# Reading a nanobody interface on a bacterial O-methyltransferase

A glutamine on a helix of this bacterial O-methyltransferase sits amid the binding site, offering hydrogen bonds beside a largely hydrophobic patch of strands. The binder is a nanobody, with both chains numbered sequentially. All structures, and all verdicts on whether binding rises, falls or holds, come from computation rather than experiment.

Target: MDSLEASKAELEQFGTSIDLLFLDSERSEYPAWWNQIRRVLRPGGLLIVDNVISHQEEVAPFSALIDSEKGYTLSLVPVGKGELLAVKAQI

Starting nanobody: QVQLQESGGGLVQAGGSLRVSCAASGRGPPIGIMAWFRQAPGKEREFLAAMSRRGVTTYGDSVRGRFTISRDYAKNSVDLQLDGLRPEDTAVYYCAASGLPFLGPNSQLFKYWGQGTQVTVSS

Folding the sequences together gives this model.
Amino acid sequence: MDSLEASKAELEQFGTSIDLLFLDSERSEYPAWWNQIRRVLRPGGLLIVDNVISHQEEVAPFSALIDSEKGYTLSLVPVGKGELLAVKAQI
Amino acid sequence: QVQLQESGGGLVQAGGSLRVSCAASGRGPPIGIMAWFRQAPGKEREFLAAMSRRGVTTYGDSVRGRFTISRDYAKNSVDLQLDGLRPEDTAVYYCAASGLPFLGPNSQLFKYWGQGTQVTVSS
């Protein structure tokens, strides 16, 4: 249990107060982190996923997960390596 | 790996219609968007239409109202109906797929491409 457990442990240490979460880690593990990511993001919070165009195959399962979730608005910054932005809805 | 195969190209008279189909097969990450592009000799690749997994569509300006993208769930294919064809529609028509869920004309978003099918419109 290498990077996933370390990254999951970091997320588990945070409460529900994060305004901005930037993911620049093991992209194939992000789907497994989704429950913790949803928990730690404050309503109106921003999730940024880096390198989504350049690493599209690794990110696709995670982007499909977010796209299926109510309460998140997705957009793409389509320059360079690409960044996916997901805004959690206000309550 | 995701594989895309186009079919349905051919020769047609101006004013005529043609249907091109794109079948996706193989193992790979989920596909978020399926799209059609075309390229005529000496020209840049042109976006025609795209469809999301949820059935939302968008069209390029030059073909709006003449081309219709649709999904055949039984064949797991995305088709493009080409109506009112003109000689300037002559091109190789390409199917493309993206794992990202963003509708749009940016060809760099599309990682998977078919081999293309030739459409030729005679006057």
């Amino acid at each position: 249990m290498d990077s996933l457990e370390a990254s999951k442990a970091e997320l588990e240490q945070f409460g529900t107060s994060i305004d901005l979460l930037f993911l620049d880690s093991e992209r194939s593990e992000y789907p497994a982190w989704w429950n913790q990511i949803r928990r730690v993001l404050r309503p109106g919070g921003l999730l940024i996923v880096d390198n989504v165009i350049s690493h599209q195959e690794e990110v696709a399962p995670f982007s499909a997960l977010i796209d299926s979730e109510k309460g998140y608005t997705l957009s793409l910054v389509p320059v360079g390596k690409g960044e996916l932005l997901a805004v959690k809805a206000q309550i | 790996q995701v594989q895309l195969q186009e079919s349905g190209g051919g020769l047609v008279q101006a004013g005529g219609s043609l249907r091109v189909s794109c079948a996706a097969s193989g193992r790979g990450p989920p596909i978020g968007i399926m799209a059609w592009f075309r390229q005529a000799p000496g020209k840049e690749r042109e976006f025609l239409a795209a469809m999301s997994r949820r059935g939302v569509t968008t069209y390029g300006d030059s073909v709006r109202g003449r081309f219709t993208i649709s999904r055949d769930y039984a064949k797991n294919s995305v088709d493009l109906q080409l109506d009112g064809l003109r000689p300037e529609d002559t091109a190789v028509y390409y199917c493309a797929a993206s794992g990202l869920p963003f509708l749009g004309p940016n060809s760099q978003l599309f990682k998977y491409w078919g081999q293309g099918t030739q459409v030729t419109v005679s006057s």

That glutamine is Gln56. The nanobody's CDR3 loop spans it and the strand patch, while CDR1 lies along the helix. Swaps always name nanobody residues, and each design is built from and compared with the best design so far.

## The helix around Gln56

Ser98 in CDR3 hydrogen-bonds to target Gln56. In what direction, if any, would Ser98Tyr move binding?

Prediction: Sharply downward. No reliable pose emerges, perhaps because a large aromatic ring fits poorly here.

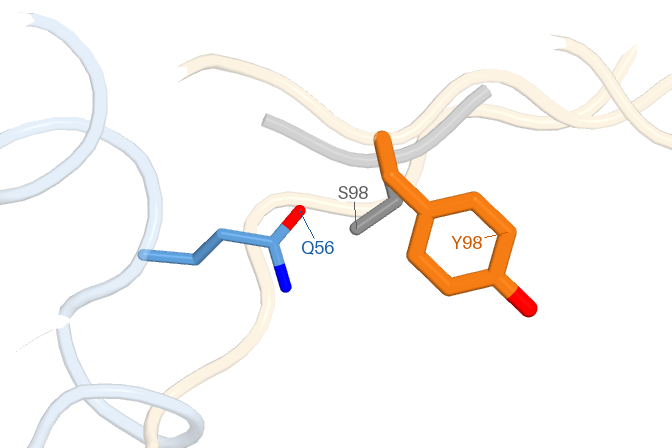
Ser98Tyr overlaid on the earlier pose near Gln56, with the old side chain gray, the new one orange and target residues blue. Throughout, dashed lines are the polar contacts of just the one model drawn; some don't hold up in repeat predictions, and the text doesn't count them.

Pro30 in CDR1 rests on target Ala60, Pro61 and Ala64, and the backbone of Gly99 hydrogen-bonds to target Gln56 and Ser63. What is the net effect of Pro30Thr + Ser98Leu + Gly99Leu?

Prediction: A large loss in binding. The model cannot place the nanobody confidently. Losing proline's rigid ring may loosen CDR1, but no swap is isolated.

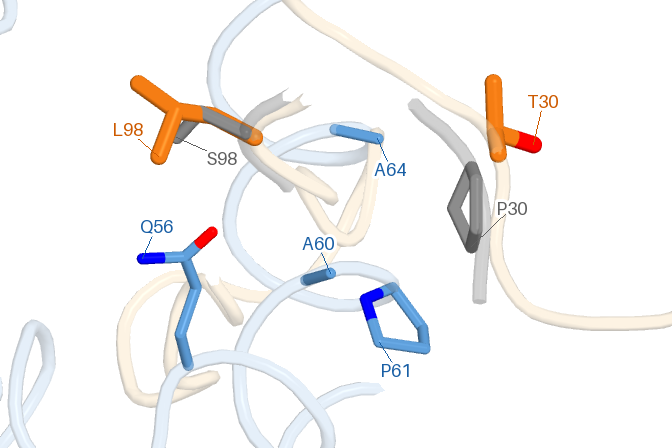
Ser98Leu and Pro30Thr overlaid on the earlier pose near target Gln56, Ala60, Pro61 and Ala64.

## The strand patch and its borders

Pro29 touches target Glu57 and Ala60, Arg54 in CDR2 bonds to the target's Asp67 backbone, and Phe102 covers target Leu74, Ser75, Leu76 and Leu84. Asn106 has no lasting contact. Is Pro29Lys + Arg54Lys + Phe102Leu + Asn106Tyr worth synthesizing for tighter binding?

Prediction: No, it probably binds far worse. With no dependable pose, the cause is unclear, though all three loops are disturbed at once.

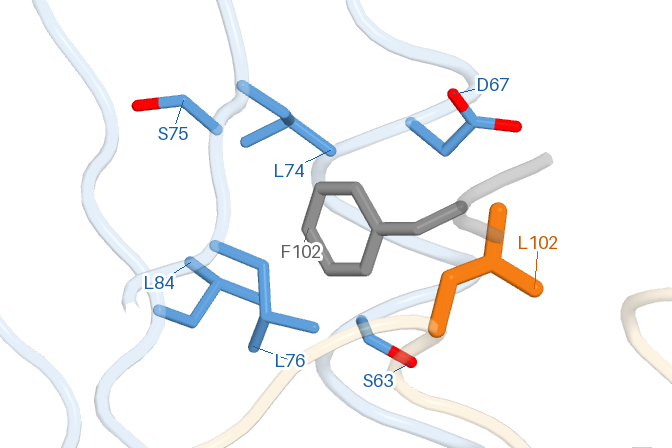
Phe102Leu overlaid on the earlier pose near target Leu74, Ser75, Leu76 and Leu84.

Leu109 lies against target Ile53 and Leu76, and its backbone bonds to Gln56. Would Pro30Ser + Ser98Ala + Leu109Phe, which also alters two helix contacts, leave binding unaffected?

Prediction: No, binding would drop steeply. The pose is uncertain. Serine offers the helix less nonpolar surface than proline, and phenylalanine may crowd its neighbors.

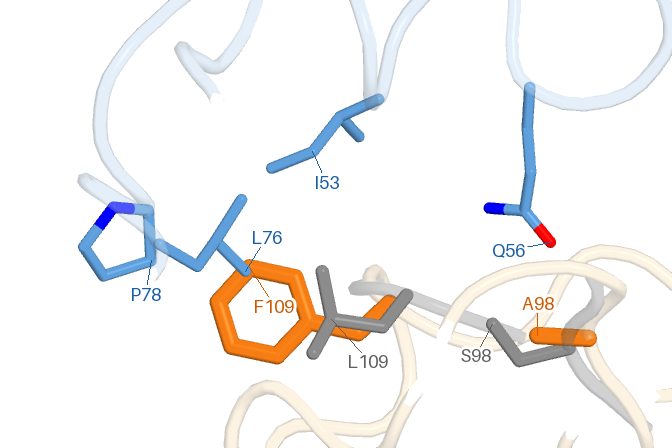
Leu109Phe and Ser98Ala overlaid on the earlier pose near target Ile53, Gln56, Leu76 and Pro78.

Pro30 and Gly99 face the target's helix, and Leu109 meets its Ile53 and Leu76. Which way would Pro30Thr + Gly99Leu + Leu109Arg move binding?

Prediction: Far downward. No convincing complex forms. A charge against hydrophobic residues could be costly, as could losing the proline.

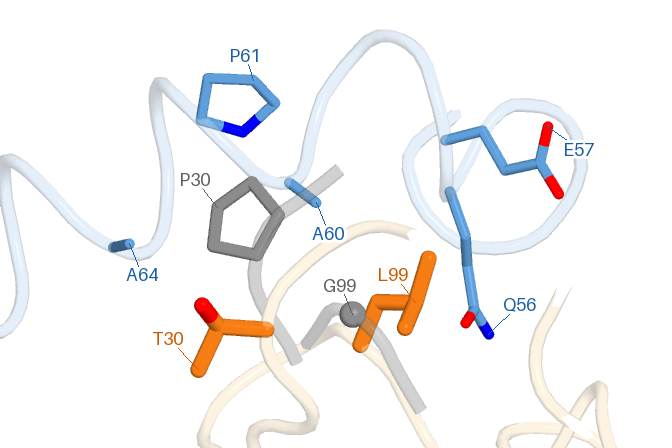
Gly99Leu and Pro30Thr near target Gln56, Glu57, Ala60, Pro61 and Ala64.

## The loops along the helix

Gly99 reaches target Gln56 and Ser63 through its backbone. What is the net effect of Gly99Asp alone?

Prediction: A large net loss. There is no trustworthy pose. Aspartate would put negative charge near target Glu57 and nonpolar Ala60, a plausible mismatch.

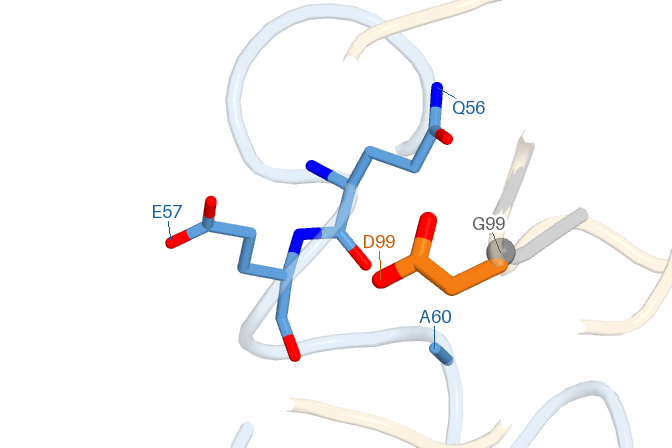
Gly99Asp overlaid on the earlier pose near target Gln56, Glu57 and Ala60.

Leu100 nestles against target Val52, Ile53 and Gln56, while Pro101 and Arg54 meet target Asp67 and Pro30 meets the helix. Is Pro30Leu + Arg54Tyr + Leu100Met + Pro101Tyr worth making?

Prediction: No, it probably binds much more weakly. Its placement is unresolved. Removing two prolines may relax both loops, and the positive charge beside Asp67 also disappears.

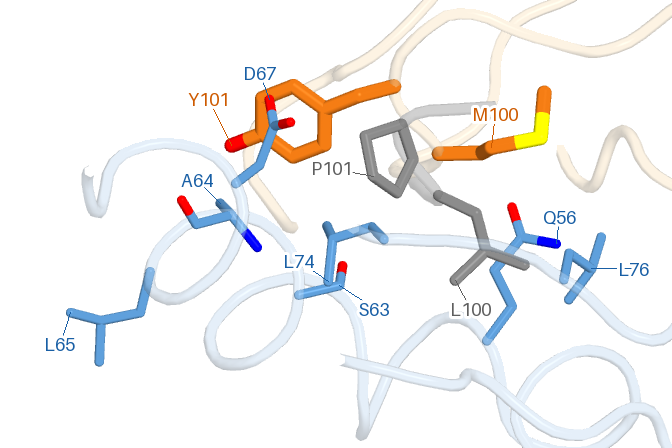
Leu100Met and Pro101Tyr overlaid on the earlier pose near target Gln56, Ser63, Asp67 and Leu76.

Lys111, late in CDR3, leans on target Gln56. Is it true that Lys111Leu would leave binding unaffected?

Prediction: No, binding would rise. Leu111 touches both Gln56 and Glu57, suggesting that covering the carbon portions of these polar side chains matters more than supplying positive charge. This becomes the best design so far.

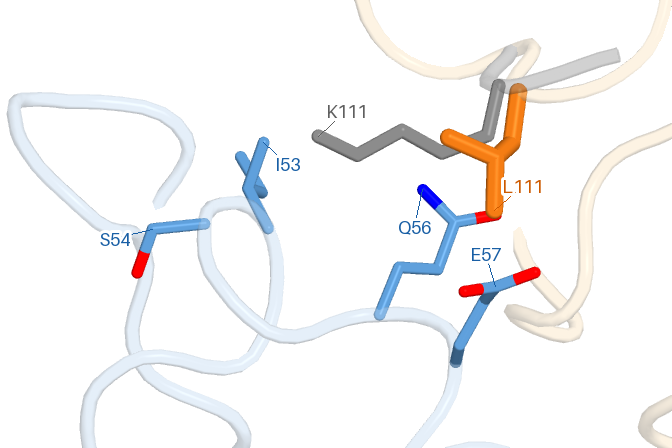
Lys111Leu near target Ile53, Ser54, Gln56 and Glu57.

Leu111 now covers target Gln56 and Glu57, Pro30 touches Ala60 and Pro61, and Gly99 keeps its backbone bonds. In what direction would Pro30Arg + Gly99Leu + Leu111Glu move binding?

Prediction: Steeply downward. No pose is credible. Glu111 may repel target Glu57, though the loss of Pro30 could also be responsible.

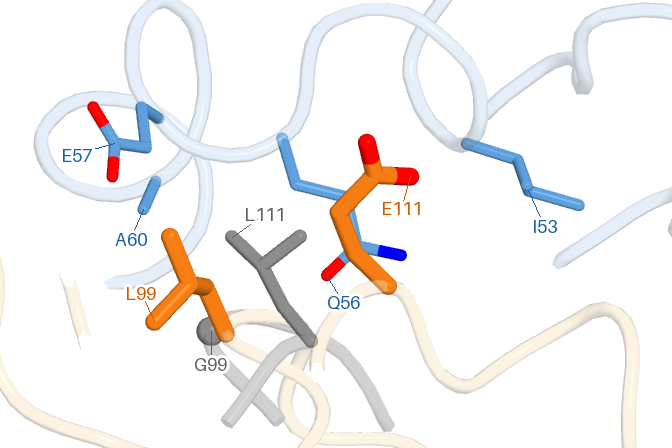
Gly99Leu and Leu111Glu near target Ile53, Gln56, Glu57 and Ala60.

## CDR3 across helix and strands

Tyr112 hydrogen-bonds to target Glu57, Gly99 and Leu109 bond to Gln56, and Phe102 covers the strand patch. What is the net effect of Gly99Ser + Phe102Gln + Leu109Phe + Tyr112Asn?

Prediction: A heavy loss in binding. Ser99 bonds to Gln56 and touches Ala60, but Gln102 only grazes the strands and Asn112 loses hold. Phe109 meets Ile53 and Pro78 without the Gln56 bond. New contacts from Arg54 and Leu100 apparently cannot compensate, and polar glutamine likely suits the leucine-rich patch poorly.

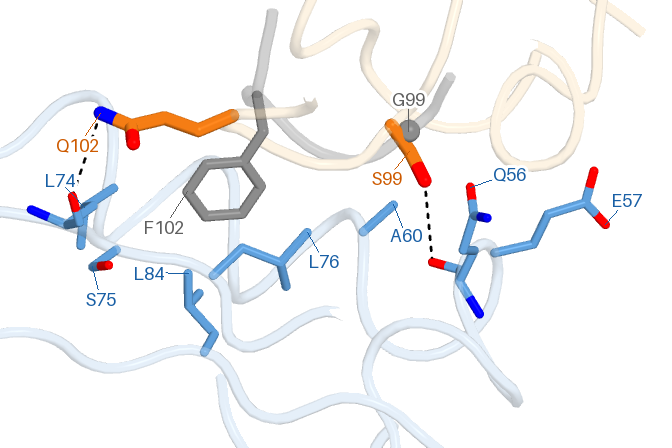
Gly99Ser and Phe102Gln near target Gln56, Ala60, Leu74, Leu76 and Leu84.

Thr58 in CDR2 has no steady contact, Phe102 sits on the target's strands, and Leu111 on its Gln56 and Glu57. Is Thr58Lys + Phe102Ile + Leu111Ile worth synthesizing?

Prediction: Yes, likely worth it, as modelled binding improves. Both isoleucines keep their predecessors' partners, and Lys58 stays off the target. Pro101 gains target Ser63 as Gly99 loses its bond there. The contacts do not clearly explain the gain, but the patch appears not to require an aromatic ring. All three swaps carry forward.

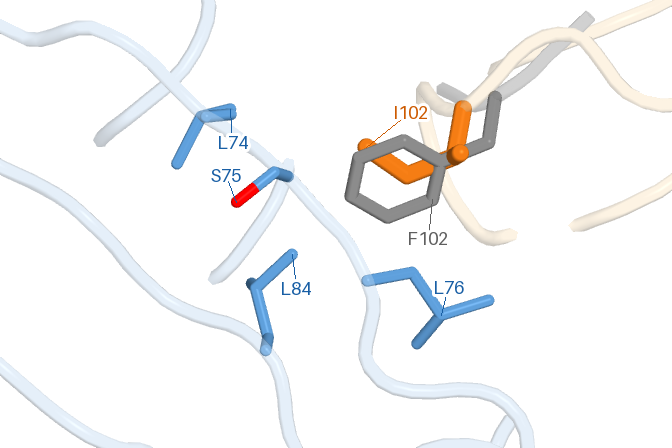
Phe102Ile near target Leu74, Ser75, Leu76 and Leu84.

Ser98 and Gly99 bond to target Gln56, Gly104 has no regular partner, and Gln108 brushes target Ile53. Would Ser98Leu + Gly99Leu + Gly104Leu + Gln108Glu leave binding unaffected?

Prediction: No, binding would rise. Leu99 keeps the backbone bond while covering Gln56, Glu57 and Ala60, and Leu104 and Leu100 both reach target Leu76. Leu98 only skims Gln56, and Glu108 makes no steady contact. Added hydrophobic packing plausibly outweighs the lost serine bond, and all four swaps are kept. Every earlier design with Gly99Leu also replaced Pro30, which casts suspicion on that change.

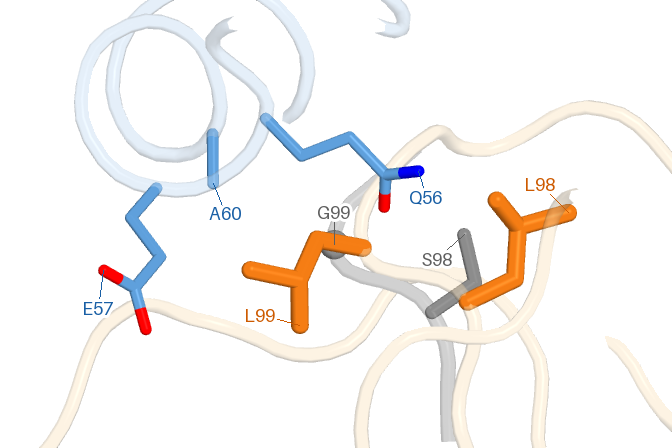
Gly99Leu and Ser98Leu near target Gln56, Glu57 and Ala60.

## CDR1 and the flanks of CDR3

Pro29 touches target Glu57, Pro30 spans Ala60, Pro61 and Ala64, and Leu99 covers the adjoining helix surface. Which way would Pro29Tyr + Pro30Val + Leu99Phe move binding?

Prediction: Strongly downward. Phe99 keeps the same partners, and Pro101 and Leu104 gain target Leu74 and Pro78, respectively. However, Tyr29 loses contact and Val30 retains only Ala60, so the weakened CDR1 grip is the likelier cause.

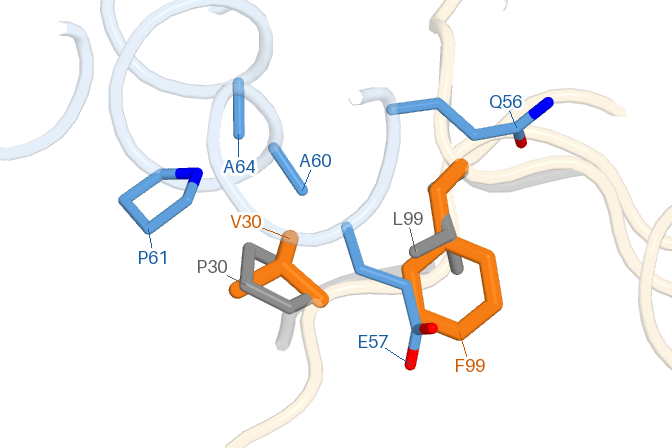
Leu99Phe and Pro30Val near target Gln56, Glu57, Ala60, Pro61 and Ala64.

Pro29 meets target Glu57, Leu104 meets Leu76, and Leu109 touches Ile53 while bonding to Gln56. What is the net effect of Pro29Leu + Leu104Phe + Leu109Tyr?

Prediction: A net loss in binding. Leu29 still touches Glu57, and Tyr109 keeps its contacts while adding packing and a hydrogen bond at target Pro78. Phe104 leaves Leu76 for Pro78, perhaps a poor trade, though a stiffening proline is also gone.

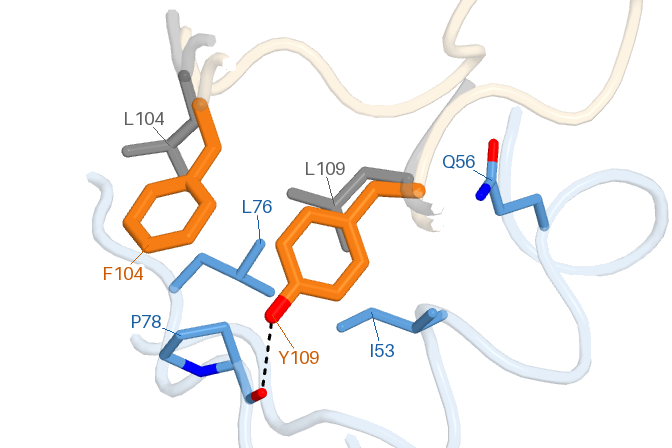
Leu109Tyr and Leu104Phe near target Ile53, Gln56, Leu76 and Pro78.

Leu99 covers the target's helix, Leu100 its Val52, Gln56 and Leu76, Leu104 its Leu76, and Leu109 its Ile53. Is Leu99Ile + Leu100Phe + Leu104Asn + Leu109Thr worth making?

Prediction: No, it probably binds far worse. The model settles on no firm pose. Two leucines turn polar and two change shape, which may break up the hydrophobic face.

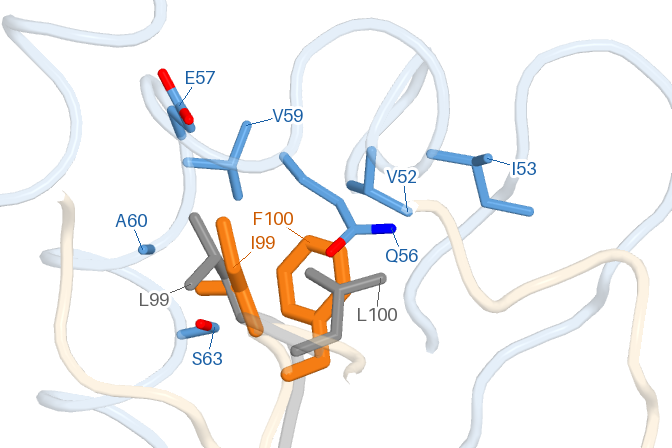
Leu100Phe and Leu99Ile near target Val52, Ile53, Gln56 and Ala60.

Leu98 skims target Gln56, Leu99 covers Gln56, Glu57 and Ala60, and Tyr112 bonds to Glu57. Is it true that Leu98Asp + Leu99Thr + Tyr112Phe would leave binding unaffected?

Prediction: No, binding would fall sharply. The pose is again doubtful. Added negative charge, reduced packing and the missing tyrosine hydroxyl could each contribute.

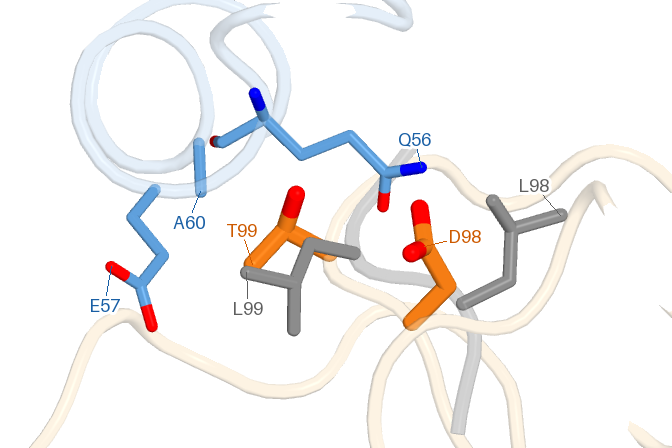
Leu99Thr and Leu98Asp overlaid on the earlier pose near target Gln56, Glu57 and Ala60.

## The whole interface

The best design overall carries Thr58Lys + Ser98Leu + Gly99Leu + Phe102Ile + Gly104Leu + Gln108Glu + Lys111Ile. It is predicted to bind far better than the start, with a confidently modelled interface.

Final nanobody: QVQLQESGGGLVQAGGSLRVSCAASGRGPPIGIMAWFRQAPGKEREFLAAMSRRGVTKYGDSVRGRFTISRDYAKNSVDLQLDGLRPEDTAVYYCAALLLPILLPNSELFIYWGQGTQVTVSS

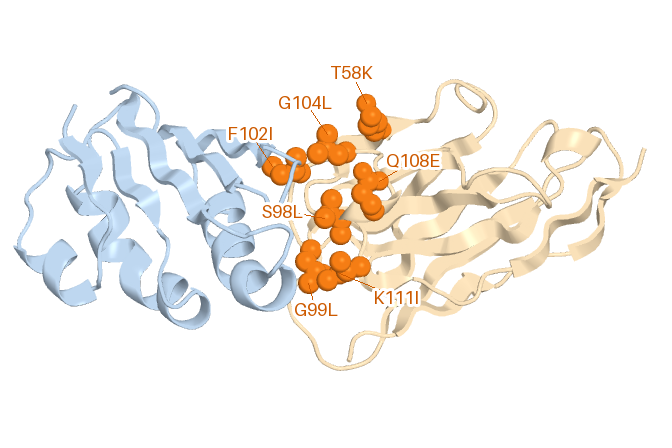
The final complex, with the target pale blue, the nanobody pale orange and side chains that differ from the start as orange spheres.

The predictions favor an aliphatic CDR3 face. On the helix, that means Leu99 and leucine or isoleucine at 111, with backbone bonds from 99 and 109 to target Gln56. Leu100, Ile102 and Leu104 converge on target Leu76, while Leu109 covers Ile53. Only Lys111Leu improved predicted binding as a lone swap, so the other gains belong to groups.

Around this core, the predictions favor keeping Tyr112's hydroxyl for target Glu57, Arg54's salt bridge with target Asp67, and the prolines at 29, 30 and 101. Every design replacing Pro30 fared far worse, although it never changed alone. They disfavor tyrosine at 98 and aspartate at 99 and, less certainly, other acids near target Glu57, polar side chains on the hydrophobic patch, and aromatic rings in place of the CDR3 leucines.